# Editing a minibinder against a Chloroflexota GAF domain-containing protein

The target is a GAF domain-containing protein from Chloroflexota.

Target sequence: MESPLDSGNPPVMLLAAFTEAFPDHVMQFLTRAPGREMWVAASYSSDEAVTLVAPEVEGRATFNLQSAKIKQTITRRPLPRWARYPVGVTMLLVQDGLDLIGLNMLVMGNEPPGPRFDYGSGMAVAALWHDLYQLDYTIDTLIDIVDRTRREYVENNE

Starting binder: NKKEEKRRELLFKIARKLIKEIEKKLKEEAKKFKENGKEGLEELKESVKEMHDELLEEYSDEEVRKEADKILKQLFAYIEIEVKKIVRKQ

This is the structural model for those sequences.
Amino acid sequence: MESPLDSGNPPVMLLAAFTEAFPDHVMQFLTRAPGREMWVAASYSSDEAVTLVAPEVEGRATFNLQSAKIKQTITRRPLPRWARYPVGVTMLLVQDGLDLIGLNMLVMGNEPPGPRFDYGSGMAVAALWHDLYQLDYTIDTLIDIVDRTRREYVENNE
Amino acid sequence: NKKEEKRRELLFKIARKLIKEIEKKLKEEAKKFKENGKEGLEELKESVKEMHDELLEEYSDEEVRKEADKILKQLFAYIEIEVKKIVRKQ
């Protein structure tokens, strides 16, 4: 099968999607969520905000530390459902000592839309942050992070 | 529009051929990259650029060439990332 994201290799579709989403940027990081068919590609941005693009759900959302604390984009809109796992994972990692830096991120994969896609996006973004800072991880440590994110950020309506 | 879609399909085909060659080289020559990662990286980039230029010889459309150059830069980035993973995997 010629799936663009098959067999752990980046697809032509991901490269093309990144170029379309961020035409003045070259990707600097590319990470697959361990055990899942989800990928994230990223480049540095010029500010301290993260722009997330998910072409498969026609999604684009930008957040910084302040907006993410109240589950909003920088435009003061509620985070769309698809973005809550990636944003929540980032916030938990910052809480644990990670320095948030500005990134242009694109998430893409073969996971079906909905909860699997959302969770897988969180796995991919958690892995990317670890790769960026050259931190070791396993499938299990990332699962622990994303499960915490689900409990403490995604499903915490307080 | 249809003209932009056909241009994207052409660029997609070119990128697919280049990625196929990159994946083949990374698999077949993994030891080379582990032993001489920097040299292997530059050799692969040069080979990919030559193939890219050959595939584009027939096209004088400036927009096709500009977009193909952007894709080539992303392919170089892809190669760098994958070689680093091979070297790190020791």

All structures and effects here come from comparing computed predictions, not from measurement.

## 1. Q74F and Y78M

With Q74F and Y78M in binder helix 3, predicted affinity falls sharply. In the parent, the starting binder, Q74 hydrogen-bonds to the backbone of target H25 and M27, while Y78 rests on target P10 and L30. Phenylalanine cannot make those bonds, and methionine lacks tyrosine's broad ring. Either could explain why this candidate has no reliable placement.

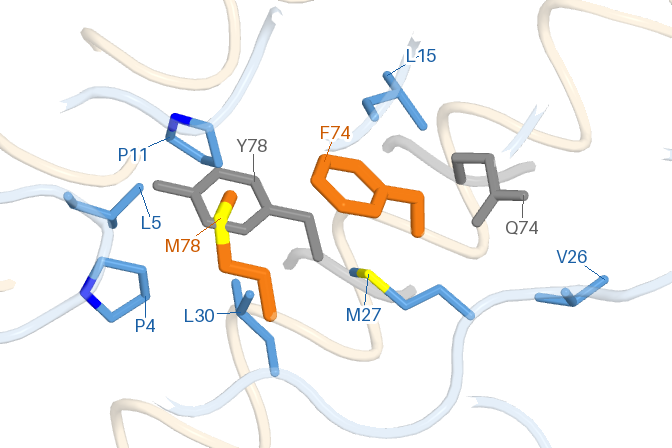
Q74F and Y78M near target L15, V26, M27 and L30, with old side chains gray, new ones orange and target residues blue. Here and below, any dashes link polar atoms that lie close in one sampled model; the description keeps to bonds found in a majority of the models.

## 2. E23Q and K70A

The candidate carrying E23Q and K70A outperforms the parent in silico and replaces it. In helix 1, E23 lies against target N9, whereas Q23 has no lasting contact. In helix 3, A70 only grazes target T19, which K70 packs against. Binder R16 also loses its salt bridge to target E2. These losses do not explain the gain, and neither edit can be credited alone.

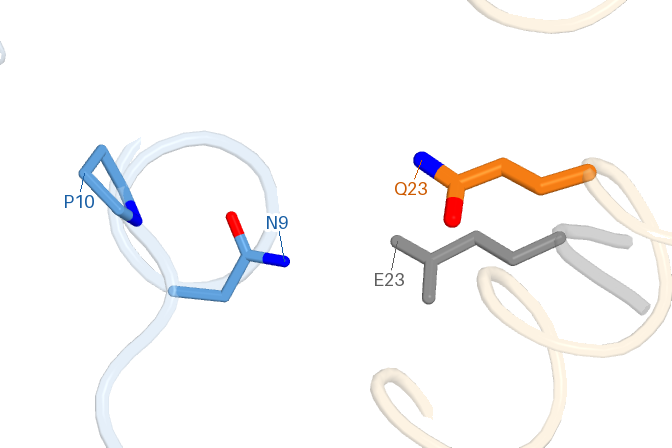
E23Q beside target N9 and P10.

## 3. R16E, Q74L and R88F

Predicted affinity falls with R16E, Q74L and R88F. Binder positions 16 and 88 keep their contacts with target V12 and Q134, respectively. L74 packs on target L15 and A16 but gives up the parent's hydrogen bonds to target T19 and the H25 and M27 backbone. Leaving those polar groups unpartnered is a plausible cost, though binder R8 also loses a salt bridge to target E20.

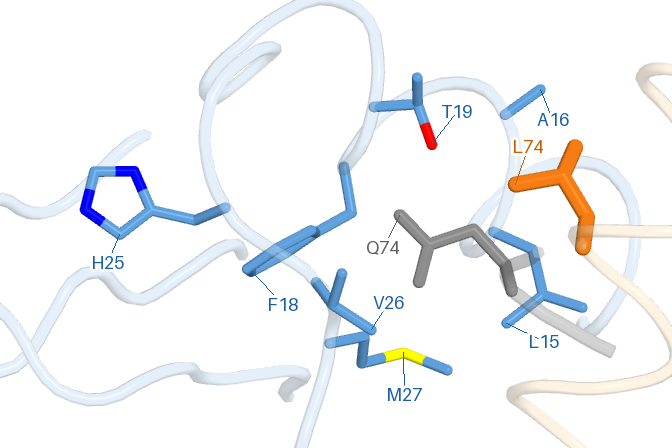
Q74L among target L15, A16, T19, H25 and M27.

## 4. Q23K

Q23K leaves predicted affinity essentially unchanged, so the parent stays. Unlike the unengaged glutamine, the lysine hydrogen-bonds to target N9 and the backbone of target G8. The bridge from binder R8 to target E20 disappears, however, which may cancel any benefit.

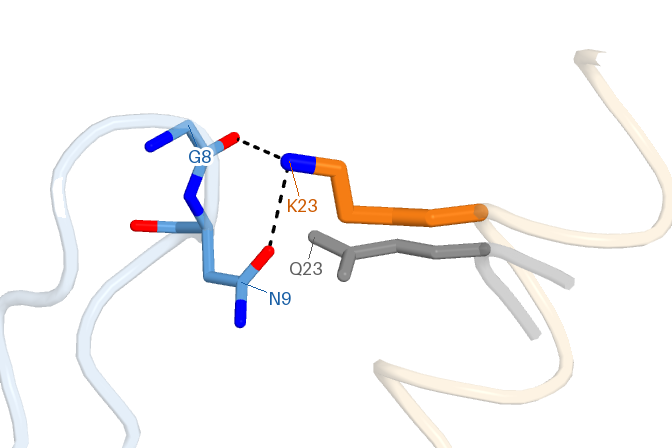
Q23K next to target G8 and N9.

## 5. I19L

The modelled interface improves with I19L, and this candidate becomes the parent. The helix 1 side chain trades contact with target V12 for N9 and P10 in the same loop. Leucine is as large as isoleucine but branches farther from the backbone, which may fit this loop better. It also generally favors helices.

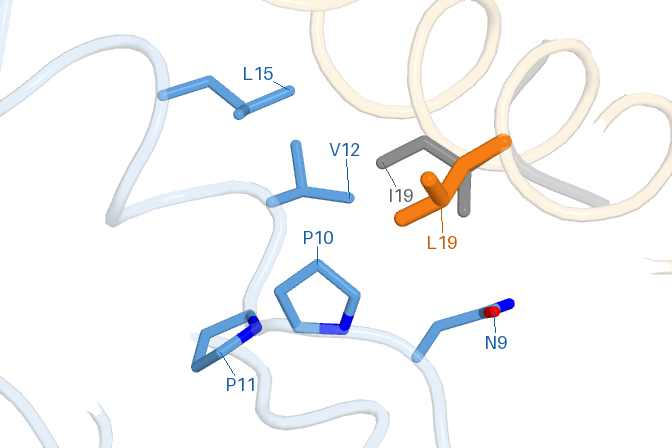
I19L against target N9, P10 and V12.

## 6. K85Q and K89R

Together, K85Q and K89R underperform in silico. Near the end of helix 3, K85 hydrogen-bonds to the backbone of target L30, while the shorter Q85 merely brushes target D131. Binder I81 also loses target M27. Position 89, in the binder's tail, engages nothing consistently with either residue, making K85Q the likelier cause.

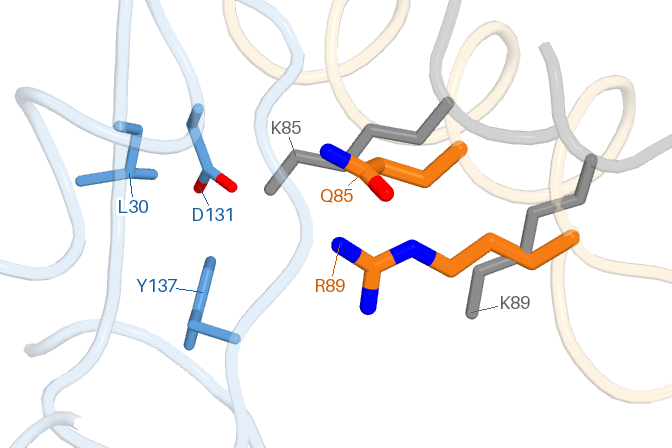
K85Q and K89R near target L30 and D131.

## 7. Q74N

Q74N makes the modelled interface deteriorate sharply. Asparagine keeps the amide but is one carbon shorter. It still bonds to target T19 and the M27 backbone, yet loses the H25 backbone bond and the packing on target L15 and V26. The binder shifts, bringing its L19 onto target V12 and L15 and its I71 onto target T19, while its I81 leaves target M27. In this parent, glutamine's reach appears to matter.

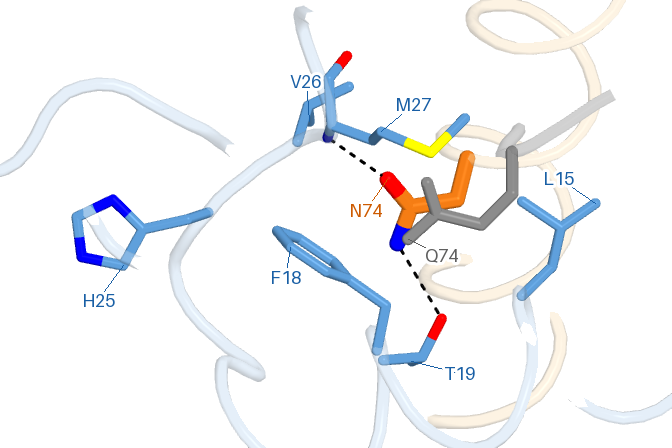
Q74N among target L15, T19, H25, V26 and M27.

## 8. R8Y, A70G and R88D

Predicted affinity drops steeply with R8Y, A70G and R88D. Binder position 8 has no stable partner before or after. G70 gains a backbone hydrogen bond to target T19, but glycine tends to destabilize helices. D88 loses arginine's contact with target Q134 and puts a negative charge near target D131. Either of the last two edits could be responsible.

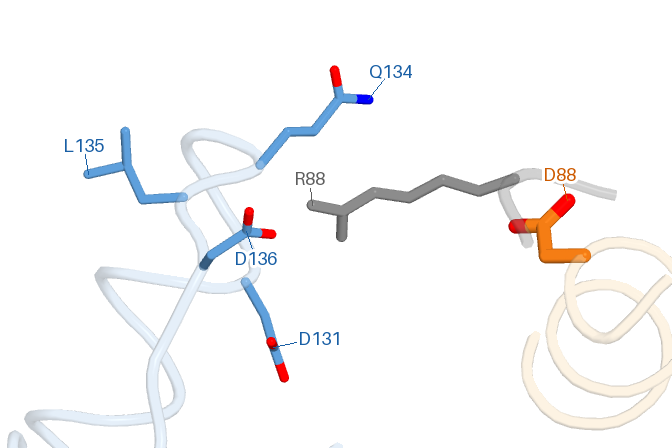
R88D near target D131, Q134 and D136.

## 9. L19Q, K73M and Y78N

The combination of L19Q, K73M and Y78N underperforms badly in silico. Its placement is too uncertain to read contacts from. In the parent, L19 and Y78 both cover target P10, and Y78 also meets target L30, so polar amides probably remove useful nonpolar packing. K73 only skims target V26.

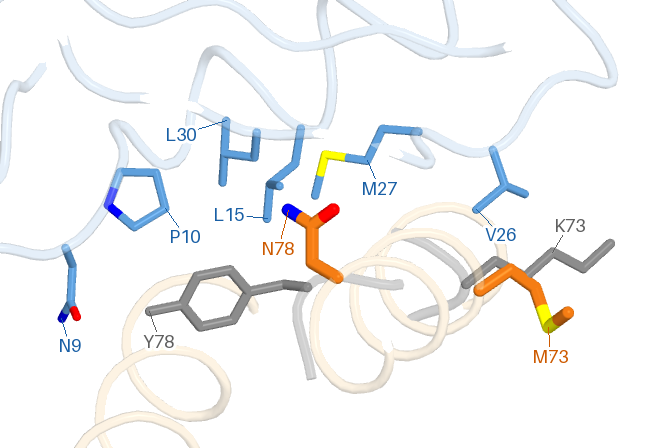
Y78N and K73M, laid onto the parent's pose, near target P10, V26 and L30.

## 10. Q23Y, K73I and I81L

With Q23Y, K73I and I81L, the modelled interface deteriorates greatly. Y23 reaches target L5 but drops the hydrogen bond that Q23 makes to target N9 in this parent. I73 settles on target V26 as binder Q74 loses it. L81 keeps the target strand Q28 to L30 but misses M27. The added hydrophobic groups seem to displace contacts as well as create them, though no single edit can be blamed.

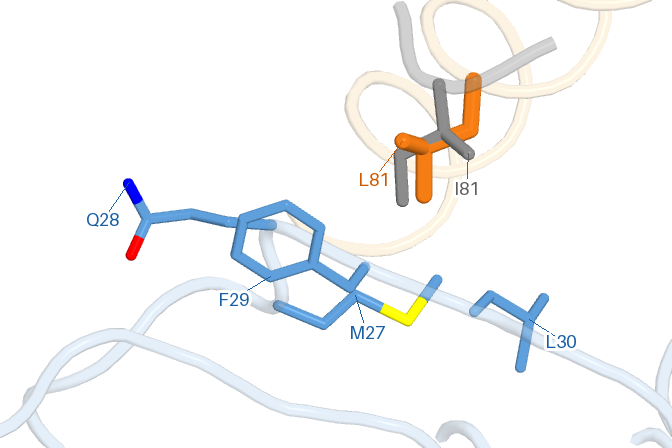
I81L along target M27, Q28, F29 and L30.

## 11. K85Q

On its own, K85Q lowers predicted affinity. The glutamine lies against target P4 instead of bonding to the target L30 backbone, and binder R88 loses target Q134. This supports the reading of candidate 6: a long lysine reaching the strand appears useful in this pose.

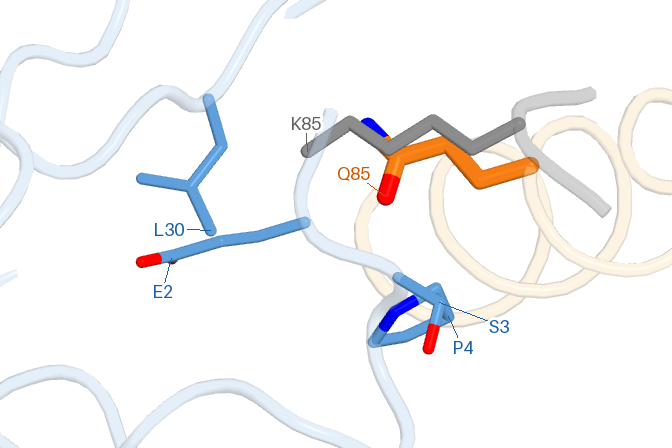
K85Q near target P4 and L30.

## 12. F12L, Q74N and I81V

Predicted affinity falls far below the parent's with F12L, Q74N and I81V, and no dependable pose emerges. Each edit shrinks a contacting side chain: F12 covers target V12, M13 and A16, and I81 spans target M27 to L30. Q74N is already very costly in this parent, so the share of the others is unknown.

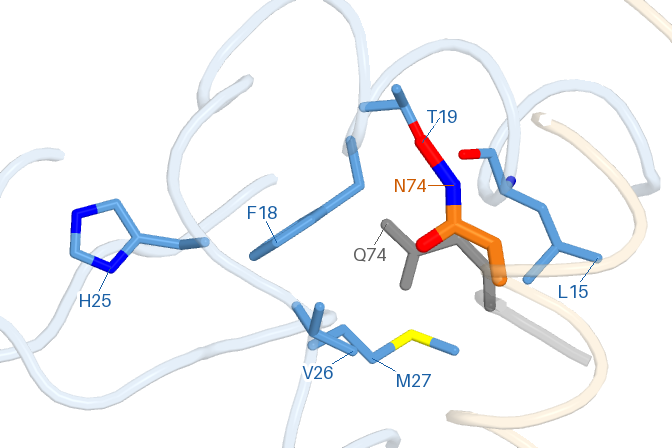
Q74N near target T19, H25 and M27.

## 13. E57K, I71L and Q74N

With E57K, I71L and Q74N, predicted affinity rises, giving a new parent. N74 bonds to target T19 and the M27 backbone, as in candidate 7, and the binder again shifts. This time L71 packs on target L15, which I71 hardly reaches. Binder R8, A15 and L19 gain target E20, A16 and V12, respectively, while binder F12 loses target V12 and binder I81 loses target M27 and Q28.

Leucine may replace the L15 packing that the shorter residue at 74 gives up. However, E57K in helix 2 could contribute indirectly despite having no regular target contact. An edit that is costly alone can belong to a favorable combination.

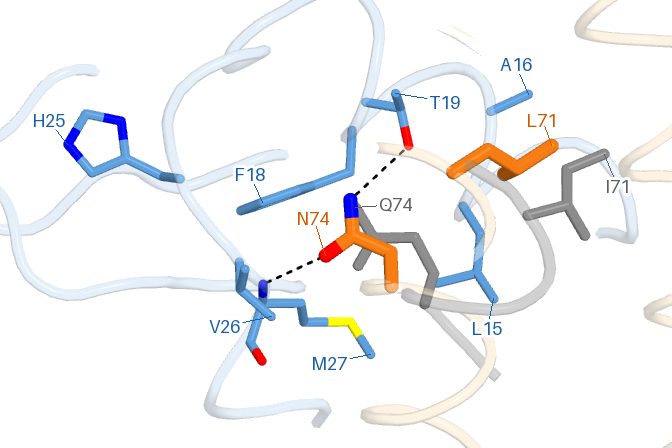
Q74N and I71L beside target L15, T19 and M27.

## 14. I81V, K84R and K85Q

The modelled interface deteriorates severely with I81V, K84R and K85Q, leaving the binder's position uncertain. In the parent, K84 has no firm partner and K85 just grazes target L30, whereas I81 packs on target F29. Trimming that hydrophobic contact is the most plausible cause.

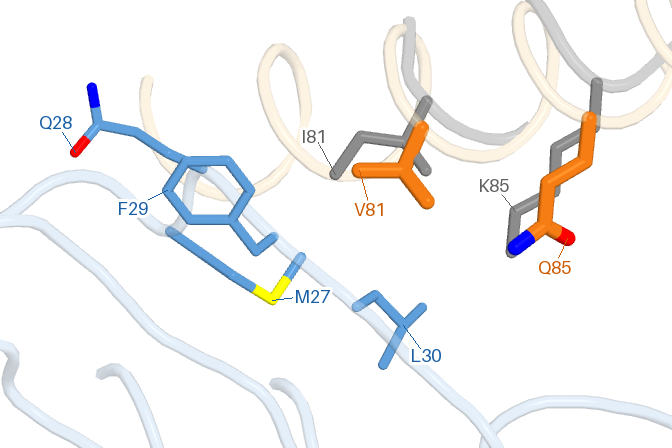
I81V and K85Q near target F29 and L30.

## 15. L75M and A77L

L75M and A77L underperform by a wide margin in silico. M75 retains leucine's contact with target L15. The bulkier L77 meets target V26 instead of M27, and binder K20 loses target V12. Alanine may let helix 3 sit closer to the target loop, though methionine's flexibility could also cost something.

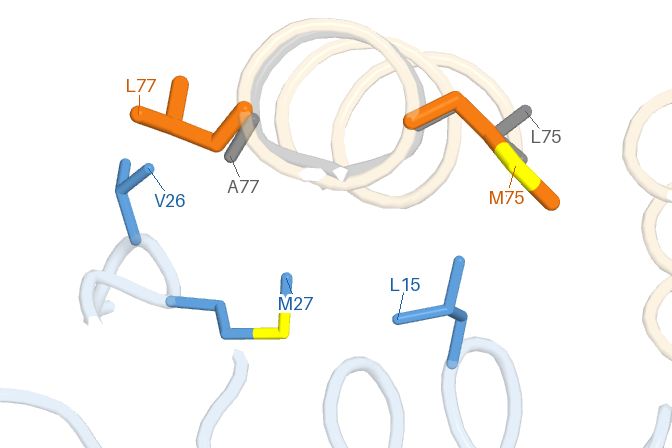
A77L and L75M beside target L15, V26 and M27.

## 16. Q23K

In this parent, Q23K lowers predicted affinity sharply. The lysine keeps contact with target N9 and adds a hydrogen bond to the target P10 backbone, but binder A15 and K20 lose target A16 and V12. The edit is neutral in candidate 4, so its cost probably depends on how helix 1 now sits.

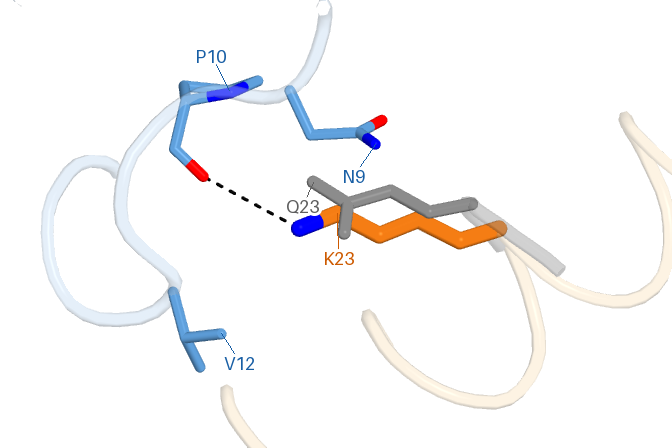
Q23K beside target N9, P10 and V12.

## 17. K84R, K85Q and K89R

Predicted affinity holds about level with K84R, K85Q and K89R, and the parent is kept. None of the new side chains engages the target consistently. K85 already lacks its bond to target L30 in this pose, which may explain why glutamine is now tolerated. The result also points to I81V as the damaging edit in candidate 14.

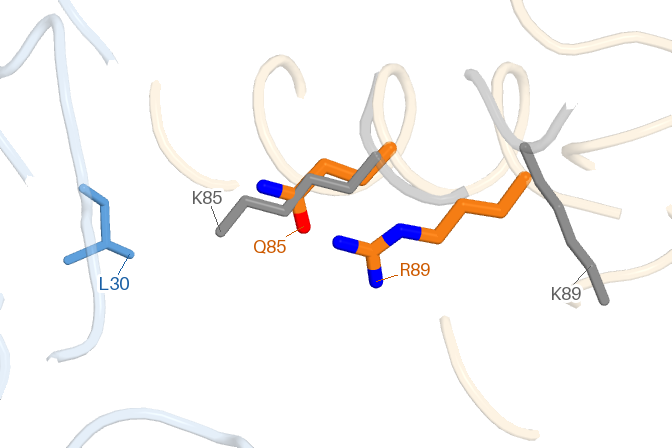
K89R and K85Q near target L30.

## 18. K6R, Q23K and K84R

K6R, Q23K and K84R make the modelled interface deteriorate heavily. Binder positions 6 and 84 stay unengaged. K23 lies on target N9 as glutamine does, but binder K20 again loses target V12. The resemblance to candidate 16 suggests that Q23K is enough to explain the fall.

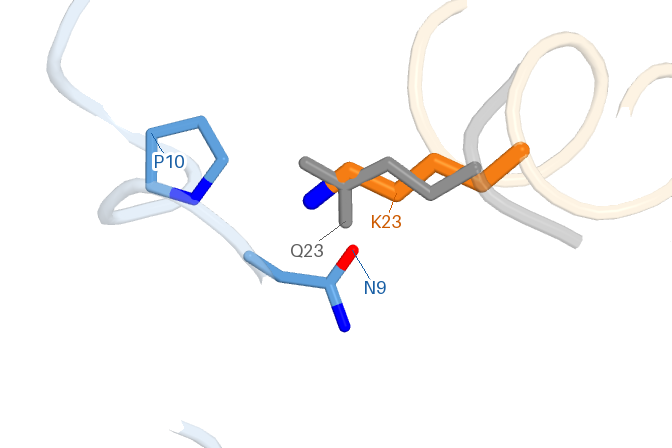
Q23K near target N9 and P10.

## What the predictions favor

The best design is candidate 13, which carries I19L, E23Q, E57K, K70A, I71L and Q74N. It far outperforms the starting binder in silico, and its interface is predicted with confidence.

Final binder: NKKEEKRRELLFKIARKLLKEIQKKLKEEAKKFKENGKEGLEELKESVKEMHDELLKEYSDEEVRKEADALLKNLFAYIEIEVKKIVRKQ

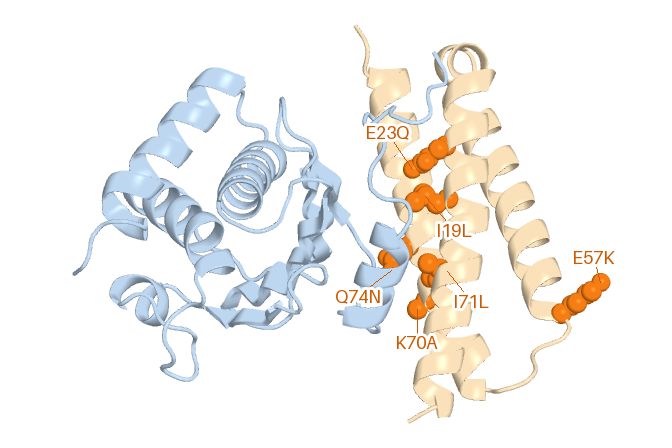
The final complex, with the target pale blue, the binder pale orange and side chains that differ from the start as orange spheres.

The predictions favor a largely nonpolar face on binder helices 1 and 3. On helix 1, F12 covers target M13 and A16, leucine at 19 joins R16 and K20 around target V12, and R8 pairs with target E20. On helix 3, L71, L75 and the ring of Y78 gather around target L15, with Y78 extending to target P10 and L30. A small residue at 77 against target M27 and isoleucine at 81 against target F29 appear preferable, although neither position is tested alone.

Within that face, binder position 74 appears to need an amide that can bond to target T19 and the M27 backbone. Glutamine suits the earlier pose, and asparagine is favored only alongside I71L and E57K. Lysine at 85 seems valuable only while it bonds to the target L30 backbone.

The predictions argue against hydrophobic residues at binder position 74, losing the ring at 78, enlarging 77, shrinking 81 and, in the final pose, lysine at 23. They also caution against trusting a new hydrogen bond when it comes at the expense of packing elsewhere.